# Designing a nanobody against a Bartonella cobalamin biosynthesis protein

A site that mixes exposed hydrophobic side chains, free backbone groups and scattered charges poses a chemical problem: a binder must cover the greasy surface while replacing the hydrogen bonds that polar groups made with water. Here the site belonged to a cobalamin biosynthesis protein, possibly a single domain of it, from an unclassified Bartonella. All structures and outcomes were computed rather than measured, and the predicted effects on binding may be mistaken.

Target sequence: MMCDIIKKKYCLAVGASSKANNIDAVKELQQALDGLEIQFSFIATLDKFRHSVWLPYLESYFAVPIFLLPISSLQKHQPHIEKPSMKVFQETGYYGIAEALALAAFDGNAKLIVPKTVCCGFTYAIACENF

Starting nanobody: QVQLQESGGGLVQPGGSLRLSCAASGFTIERAVMGWFRQAPGKEREFVAASYGFIPRTNYADSVKGRFTISTDNAKNTVYLQMNSLNSGDTAVYYCAAQQGRFGERFDEGDVDYWGQGTQVTVSS

Residues are numbered sequentially along each chain, not by an antibody scheme. Each round mutated the parent sequence, the best nanobody so far, and was compared with it.

In the starting model, the nanobody's CDR2 loop covered a hydrophobic patch formed by target Phe42, Pro65, Phe67 and Phe106. CDR3 paired its backbone with the target strand at Ile66 and Leu68, while CDR1 reached target Lys9 and Ala63.

## CDR2 and the aromatic patch

Round 1 combined p.Phe54His in CDR2 with p.Glu105Lys in CDR3, and predicted binding was reduced. The more polar histidine still met target Phe42 and Pro65 but no longer Phe67. Lysine reversed the charge at binder position 105, losing a hydrogen bond to target Ser73 and contact with Leu69. Either mutation could have been responsible, and neither was kept.

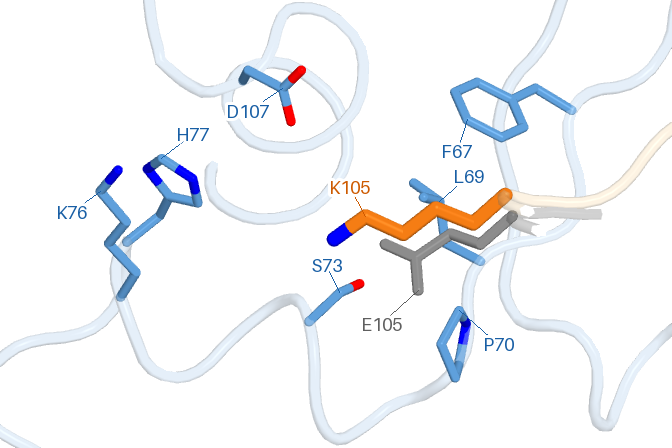
Close-up of p.Glu105Lys near target Phe67, Pro70 and Ser73, with the old side chain gray, the new one orange and target residues blue. The close-ups each come from a single predicted structure, whose polar contacts are dashed; the text follows the consensus of the predictions, so the two can differ.

In round 2, p.Arg57His with p.Gly104Ser ranked lower. The shorter histidine stayed against target Phe67 but lacked the arginine's hydrogen bond to the backbone of target Ala104. The new CDR3 serine, like the glycine before it, only grazed the target. The lost bond was a plausible cause, though binder Arg31 also released target Ala63. The parent sequence stood.

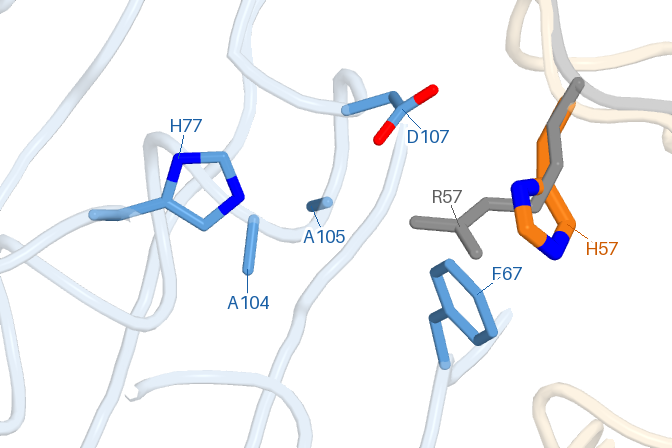
Close-up of p.Arg57His with target Phe67, Ala104 and Asp107.

Round 3 paired p.Phe54Leu with p.Gly104Ser, and the modelled interface improved. Leucine kept the hydrophobic contacts with target Phe42 and Pro65, gave up Phe67, and made a backbone hydrogen bond to target Lys9. Binder Phe103 now lay against target Ile66 and Phe67, and binder Arg102 against Leu68, although binder Arg57 lost its earlier contacts. Ser104 remained peripheral. A smaller hydrophobic residue may have let CDR3 settle closer, but this round could not divide the credit. Both mutations entered the parent sequence.

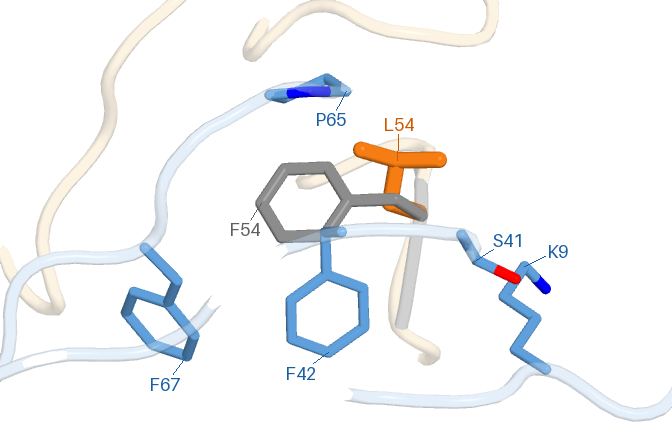
Close-up of p.Phe54Leu with target Lys9, Phe42, Pro65 and Phe67.

Round 4 introduced p.Arg57Val, which was predicted to be harmful. In the new parent sequence, this arginine had formed a salt bridge with target Asp107. Valine, short and uncharged, made no lasting contact, suggesting that the position needed a long polar side chain. Arginine was retained.

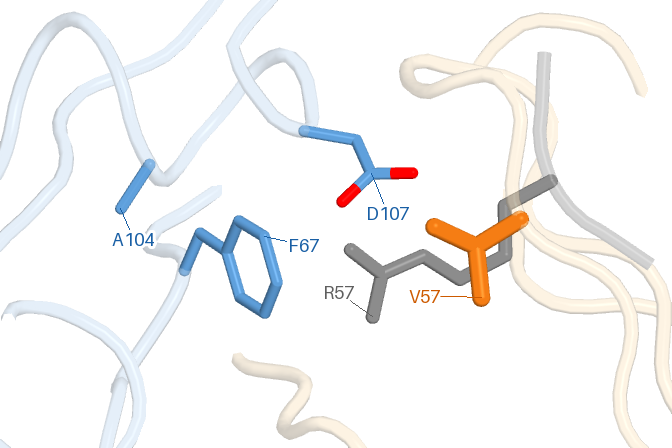
Close-up of p.Arg57Val with target Phe67, Ala104 and Asp107.

With p.Leu54Phe and p.Ile55Arg in round 5, the modelled interface deteriorated sharply. Binder Arg55 kept isoleucine's contacts with target Phe42, Phe67 and Phe106, adding a hydrogen bond to the Ala105 backbone and a salt bridge with Asp107. However, binder Phe54 lacked the bond to target Lys9, and the CDR3 contacts gained in round 3 disappeared. New polar bonds thus did not guarantee a better design, and the pair was discarded.

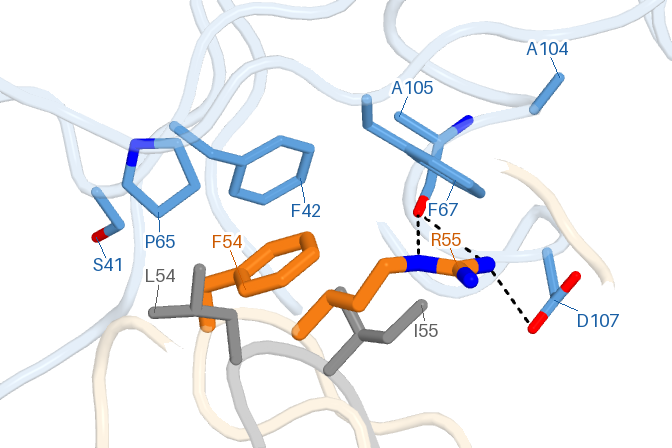
Close-up of p.Ile55Arg and p.Leu54Phe with target Phe42, Pro65, Phe67 and Asp107.

In round 6, p.Pro56Ala was predicted to be advantageous. The proline had merely brushed target Glu129, and alanine made no steady contact, so the benefit was probably indirect. Removing proline's ring frees the backbone, which may have let CDR2 adjust. Binder Glu30 formed a salt bridge with target Lys9, binder Leu54 traded its hydrogen bond to that lysine for packing, and binder Arg57 again bonded to the target's Ala104 backbone. Ala56 joined the parent sequence.

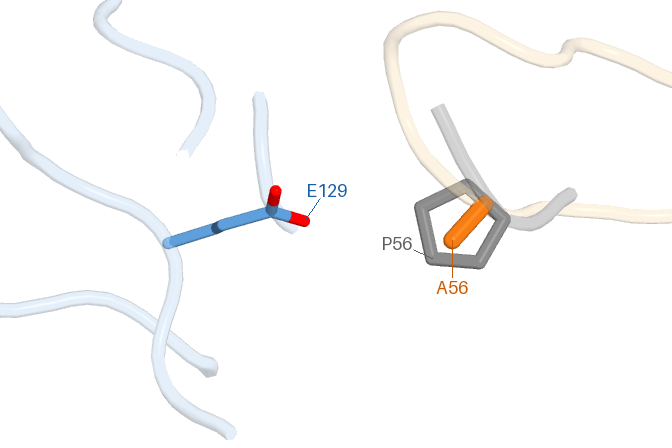
Close-up of p.Pro56Ala with target Glu129.

## The strand pairing and its flanks

Round 7 brought p.Ile55Val and p.Phe103Ser, and the design ranked far lower. Binder Ile55 had covered target Phe42 and Phe67, while binder Phe103 had covered Pro65, Ile66 and Phe67 and paired with the strand's backbone. The variant could not be placed reliably on the target. Removing hydrophobic surface from both loops may have cost too much, and both mutations were dropped.

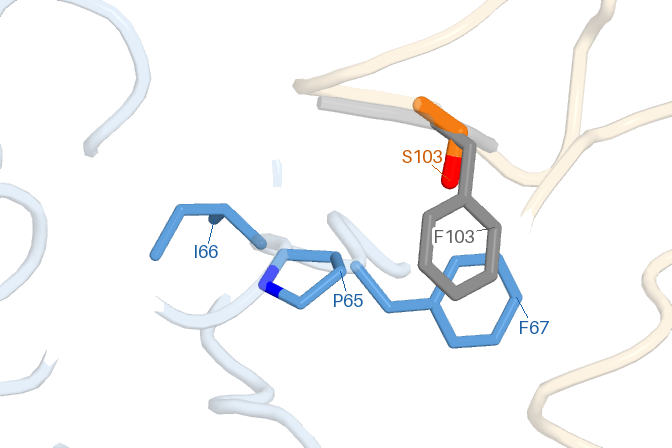
Close-up of p.Phe103Ser with target Pro65, Ile66 and Phe67.

Predicted binding was reduced in round 8 by p.Arg31Met together with p.Gly101Leu. In CDR1, methionine preserved contact with target Pro65 but could not replace arginine's hydrogen bond to the Ala63 backbone. Binder Leu101 kept glycine's backbone bond to target Ile66 without adding packing, and neighbouring Arg102 lost its packing against target Glu59. Either change might explain the decline, and the parent sequence remained.

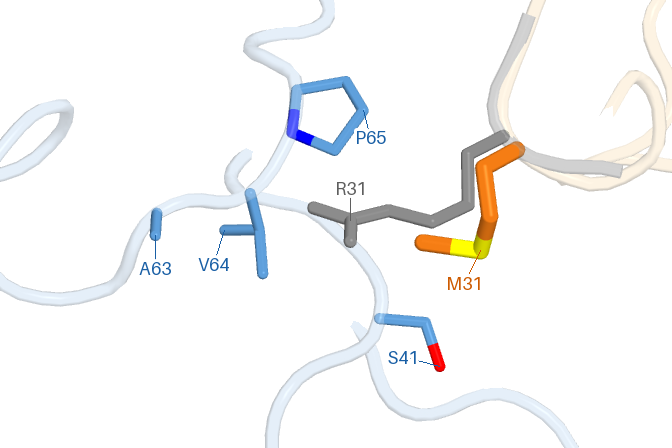
Close-up of p.Arg31Met with target Ala63, Val64 and Pro65.

The single mutation of round 9, p.Glu105Trp, was predicted to be severely damaging. Tryptophan touched target Phe67, as glutamate had, but lost the hydrogen bond to Ser73. The salt bridge from binder Glu30 to target Lys9 also vanished, as did contact between binder Arg102 and target Leu68. A hydrogen-bond acceptor seemed more useful here than a large ring, and glutamate stayed.

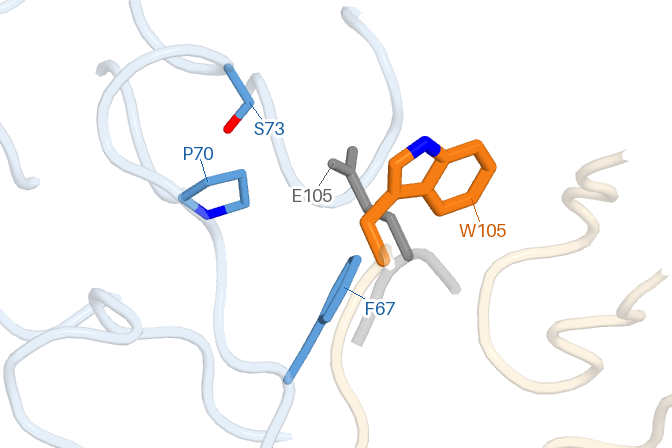
Close-up of p.Glu105Trp with target Phe67, Pro70 and Ser73.

Round 10 combined p.Arg31Thr with p.Gly101Asp, and predicted binding was greatly reduced. No dependable binding orientation emerged, so the contacts could not explain the result. Threonine was probably too short to copy arginine's reach to target Ala63, and aspartate would have put a charge beside the backbone pairing with target Ile66. Neither was adopted.

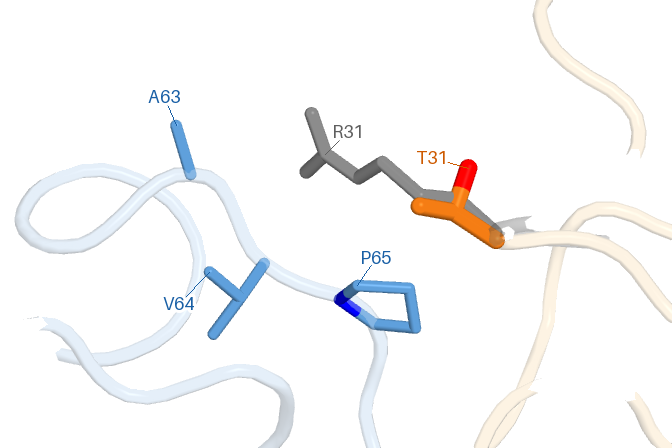
Close-up of p.Arg31Thr with target Ala63, Val64 and Pro65, the variant laid onto the earlier design's pose.

In round 11, p.Ser104Ile ranked much lower. Serine had only skimmed target Phe67 and Leu68, whereas isoleucine pressed against Leu68. Binder Arg102 lost its own contact with that leucine, and binder Glu30 and Leu54 both left target Lys9. The branched hydrophobic side chain may have shifted the nanobody at its neighbours' expense, and it was rejected.

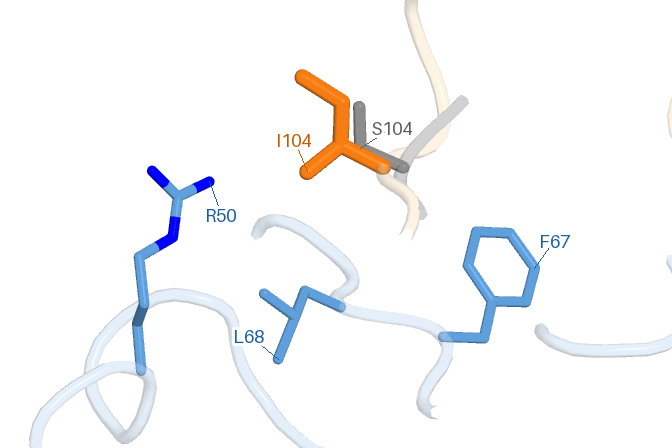
Close-up of p.Ser104Ile with target Arg50, Phe67 and Leu68.

Round 12 made p.Ser104Asn, and predicted binding was essentially unchanged. Like serine, asparagine stayed at the fringe of target Phe67 and Leu68, and no other contacts changed. The position appeared to accept a modest polar residue that did not intrude. The parent sequence kept serine.

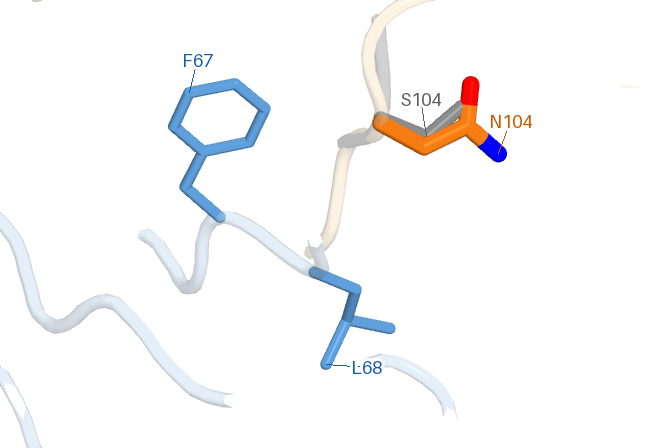
Close-up of p.Ser104Asn with target Phe67 and Leu68.

## Where CDR2 and CDR3 share the surface

Round 13 joined p.Leu54Phe to p.Glu105Pro, a pair predicted to be very harmful. Phenylalanine still met target Phe42 and Pro65, but exchanged packing against Lys9 for a backbone hydrogen bond. Proline touched target Phe67, Leu69 and Pro70 yet could not bond to Ser73. Binder Phe103 also lost its packing against target Ile66 and Phe67. Both mutations were plausible contributors, and neither was kept.

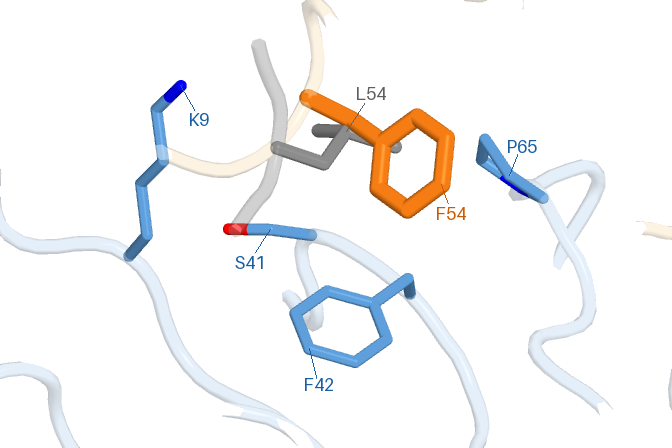
Close-up of p.Leu54Phe with target Lys9, Phe42 and Pro65.

The modelled interface deteriorated greatly in round 14 with p.Arg102Ile and p.Glu105Pro. Binder Arg102 had made a salt bridge with target Glu59, bonded to the Arg50 backbone, and lain along Leu55, Ile66 and Leu68. Isoleucine retained only the Ile66 and Leu68 contacts, while proline again forfeited the bond to target Ser73. Losing these polar anchors together probably explained the drop, and the parent sequence stood.

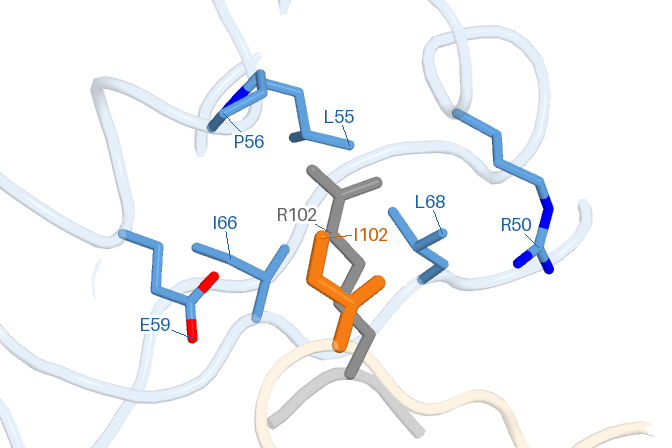
Close-up of p.Arg102Ile with target Arg50, Leu55, Glu59, Ile66 and Leu68.

Round 15 applied p.Leu54Phe and p.Ser104Gly, and the design ranked far lower. These reversions left Ala56 as the only change from the start. Binder Phe54 lost leucine's contact with target Lys9, while glycine remained as marginal as serine. Binder Arg57 and Glu105 actually gained packing, so the contacts explained the size of the decline poorly. The reversions were discarded.

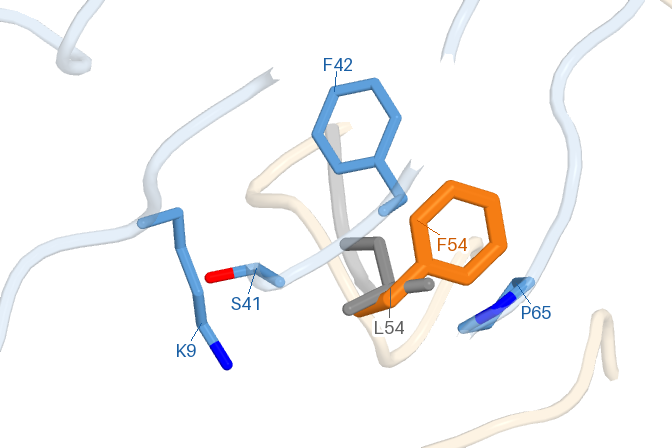
Close-up of p.Leu54Phe with target Lys9, Ser41, Phe42 and Pro65.

In round 16, p.Leu54Phe alone was predicted to be strongly damaging. The ring reached target Phe67 and left Lys9, while binder Phe103 lost its packing against target Ile66 and Phe67, and binder Arg102 lost target Leu68. This isolated leucine's advantage over phenylalanine. Crowding of CDR3 may have contributed, but could be only part of the reason, since round 15 had preserved those CDR3 contacts. Leucine stayed.

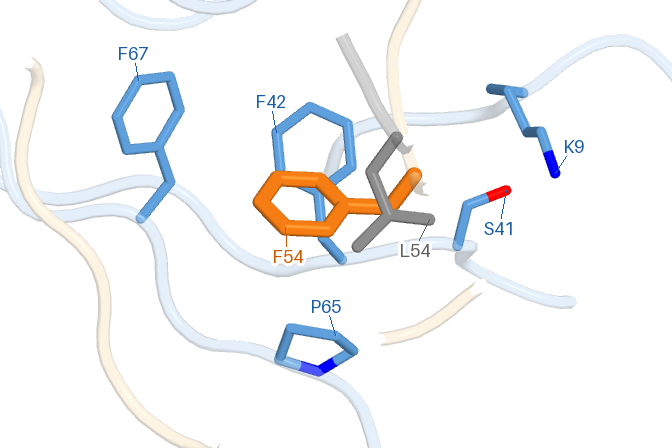
Close-up of p.Leu54Phe with target Lys9, Phe42, Pro65 and Phe67.

Round 17 introduced p.Phe103Ile, and predicted binding was sharply reduced. Isoleucine preserved the backbone bonds to target Ile66 and Leu68 and still touched Phe67, but no longer lay against Pro65 or Ile66. Binder Glu30 also lost its salt bridge with target Lys9. Backbone pairing and a hydrophobic side chain were apparently insufficient without the breadth of the ring, and phenylalanine was retained.

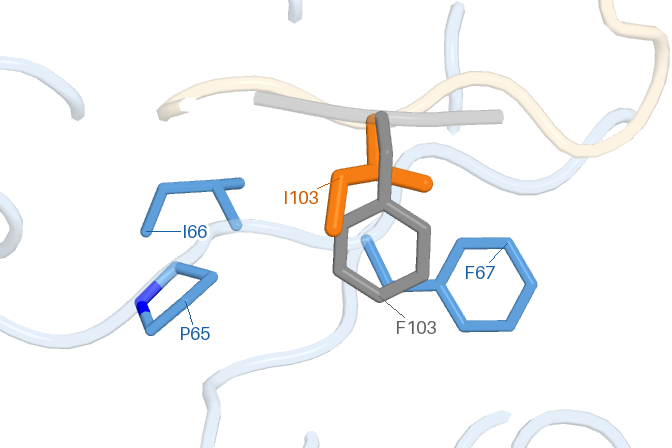
Close-up of p.Phe103Ile with target Pro65, Ile66 and Phe67.

## What the target wants from a binder

The best design came from round 6 and carried p.Phe54Leu, p.Pro56Ala and p.Gly104Ser. It ranked far higher than the starting nanobody, although its modelled interface was only moderately certain.

Final nanobody: QVQLQESGGGLVQPGGSLRLSCAASGFTIERAVMGWFRQAPGKEREFVAASYGLIARTNYADSVKGRFTISTDNAKNTVYLQMNSLNSGDTAVYYCAAQQGRFSERFDEGDVDYWGQGTQVTVSS

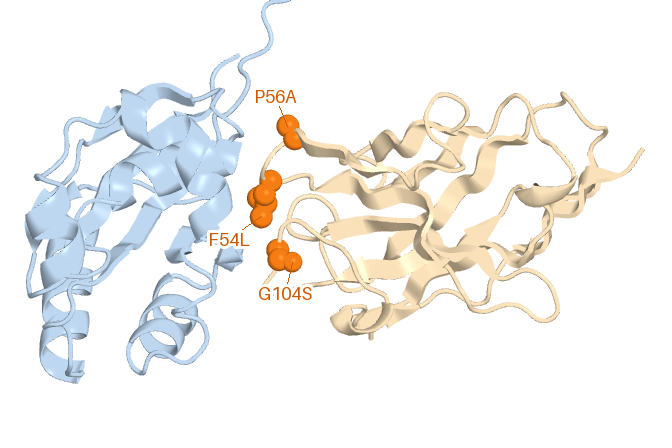
The whole final complex, with the target pale blue, the binder pale orange and side chains that differ from the start as orange spheres.

The predictions favored a CDR3 backbone paired with target Ile66 and Leu68 through binder positions 101 and 103, with an aromatic ring at 103 covering target Pro65 and Phe67. In CDR2, they favored leucine at 54 and alanine over proline at 56, with Ile55 completing the cover of the hydrophobic patch.

Around this core, the models preferred long polar side chains: binder Arg57 for the target backbone near Ala104, and binder Glu105 for target Ser73. Binder Arg31, Ile55, Gly101 and Arg102 also seemed worth keeping, though they were changed only alongside other mutations, and the salt bridge of binder Glu30 was never tested directly. Position 104 suited a modest polar residue. The predictions argued against phenylalanine at 54, isoleucine at 103 or 104, and giving up the rim's hydrogen bonds and salt bridges for hydrophobic side chains.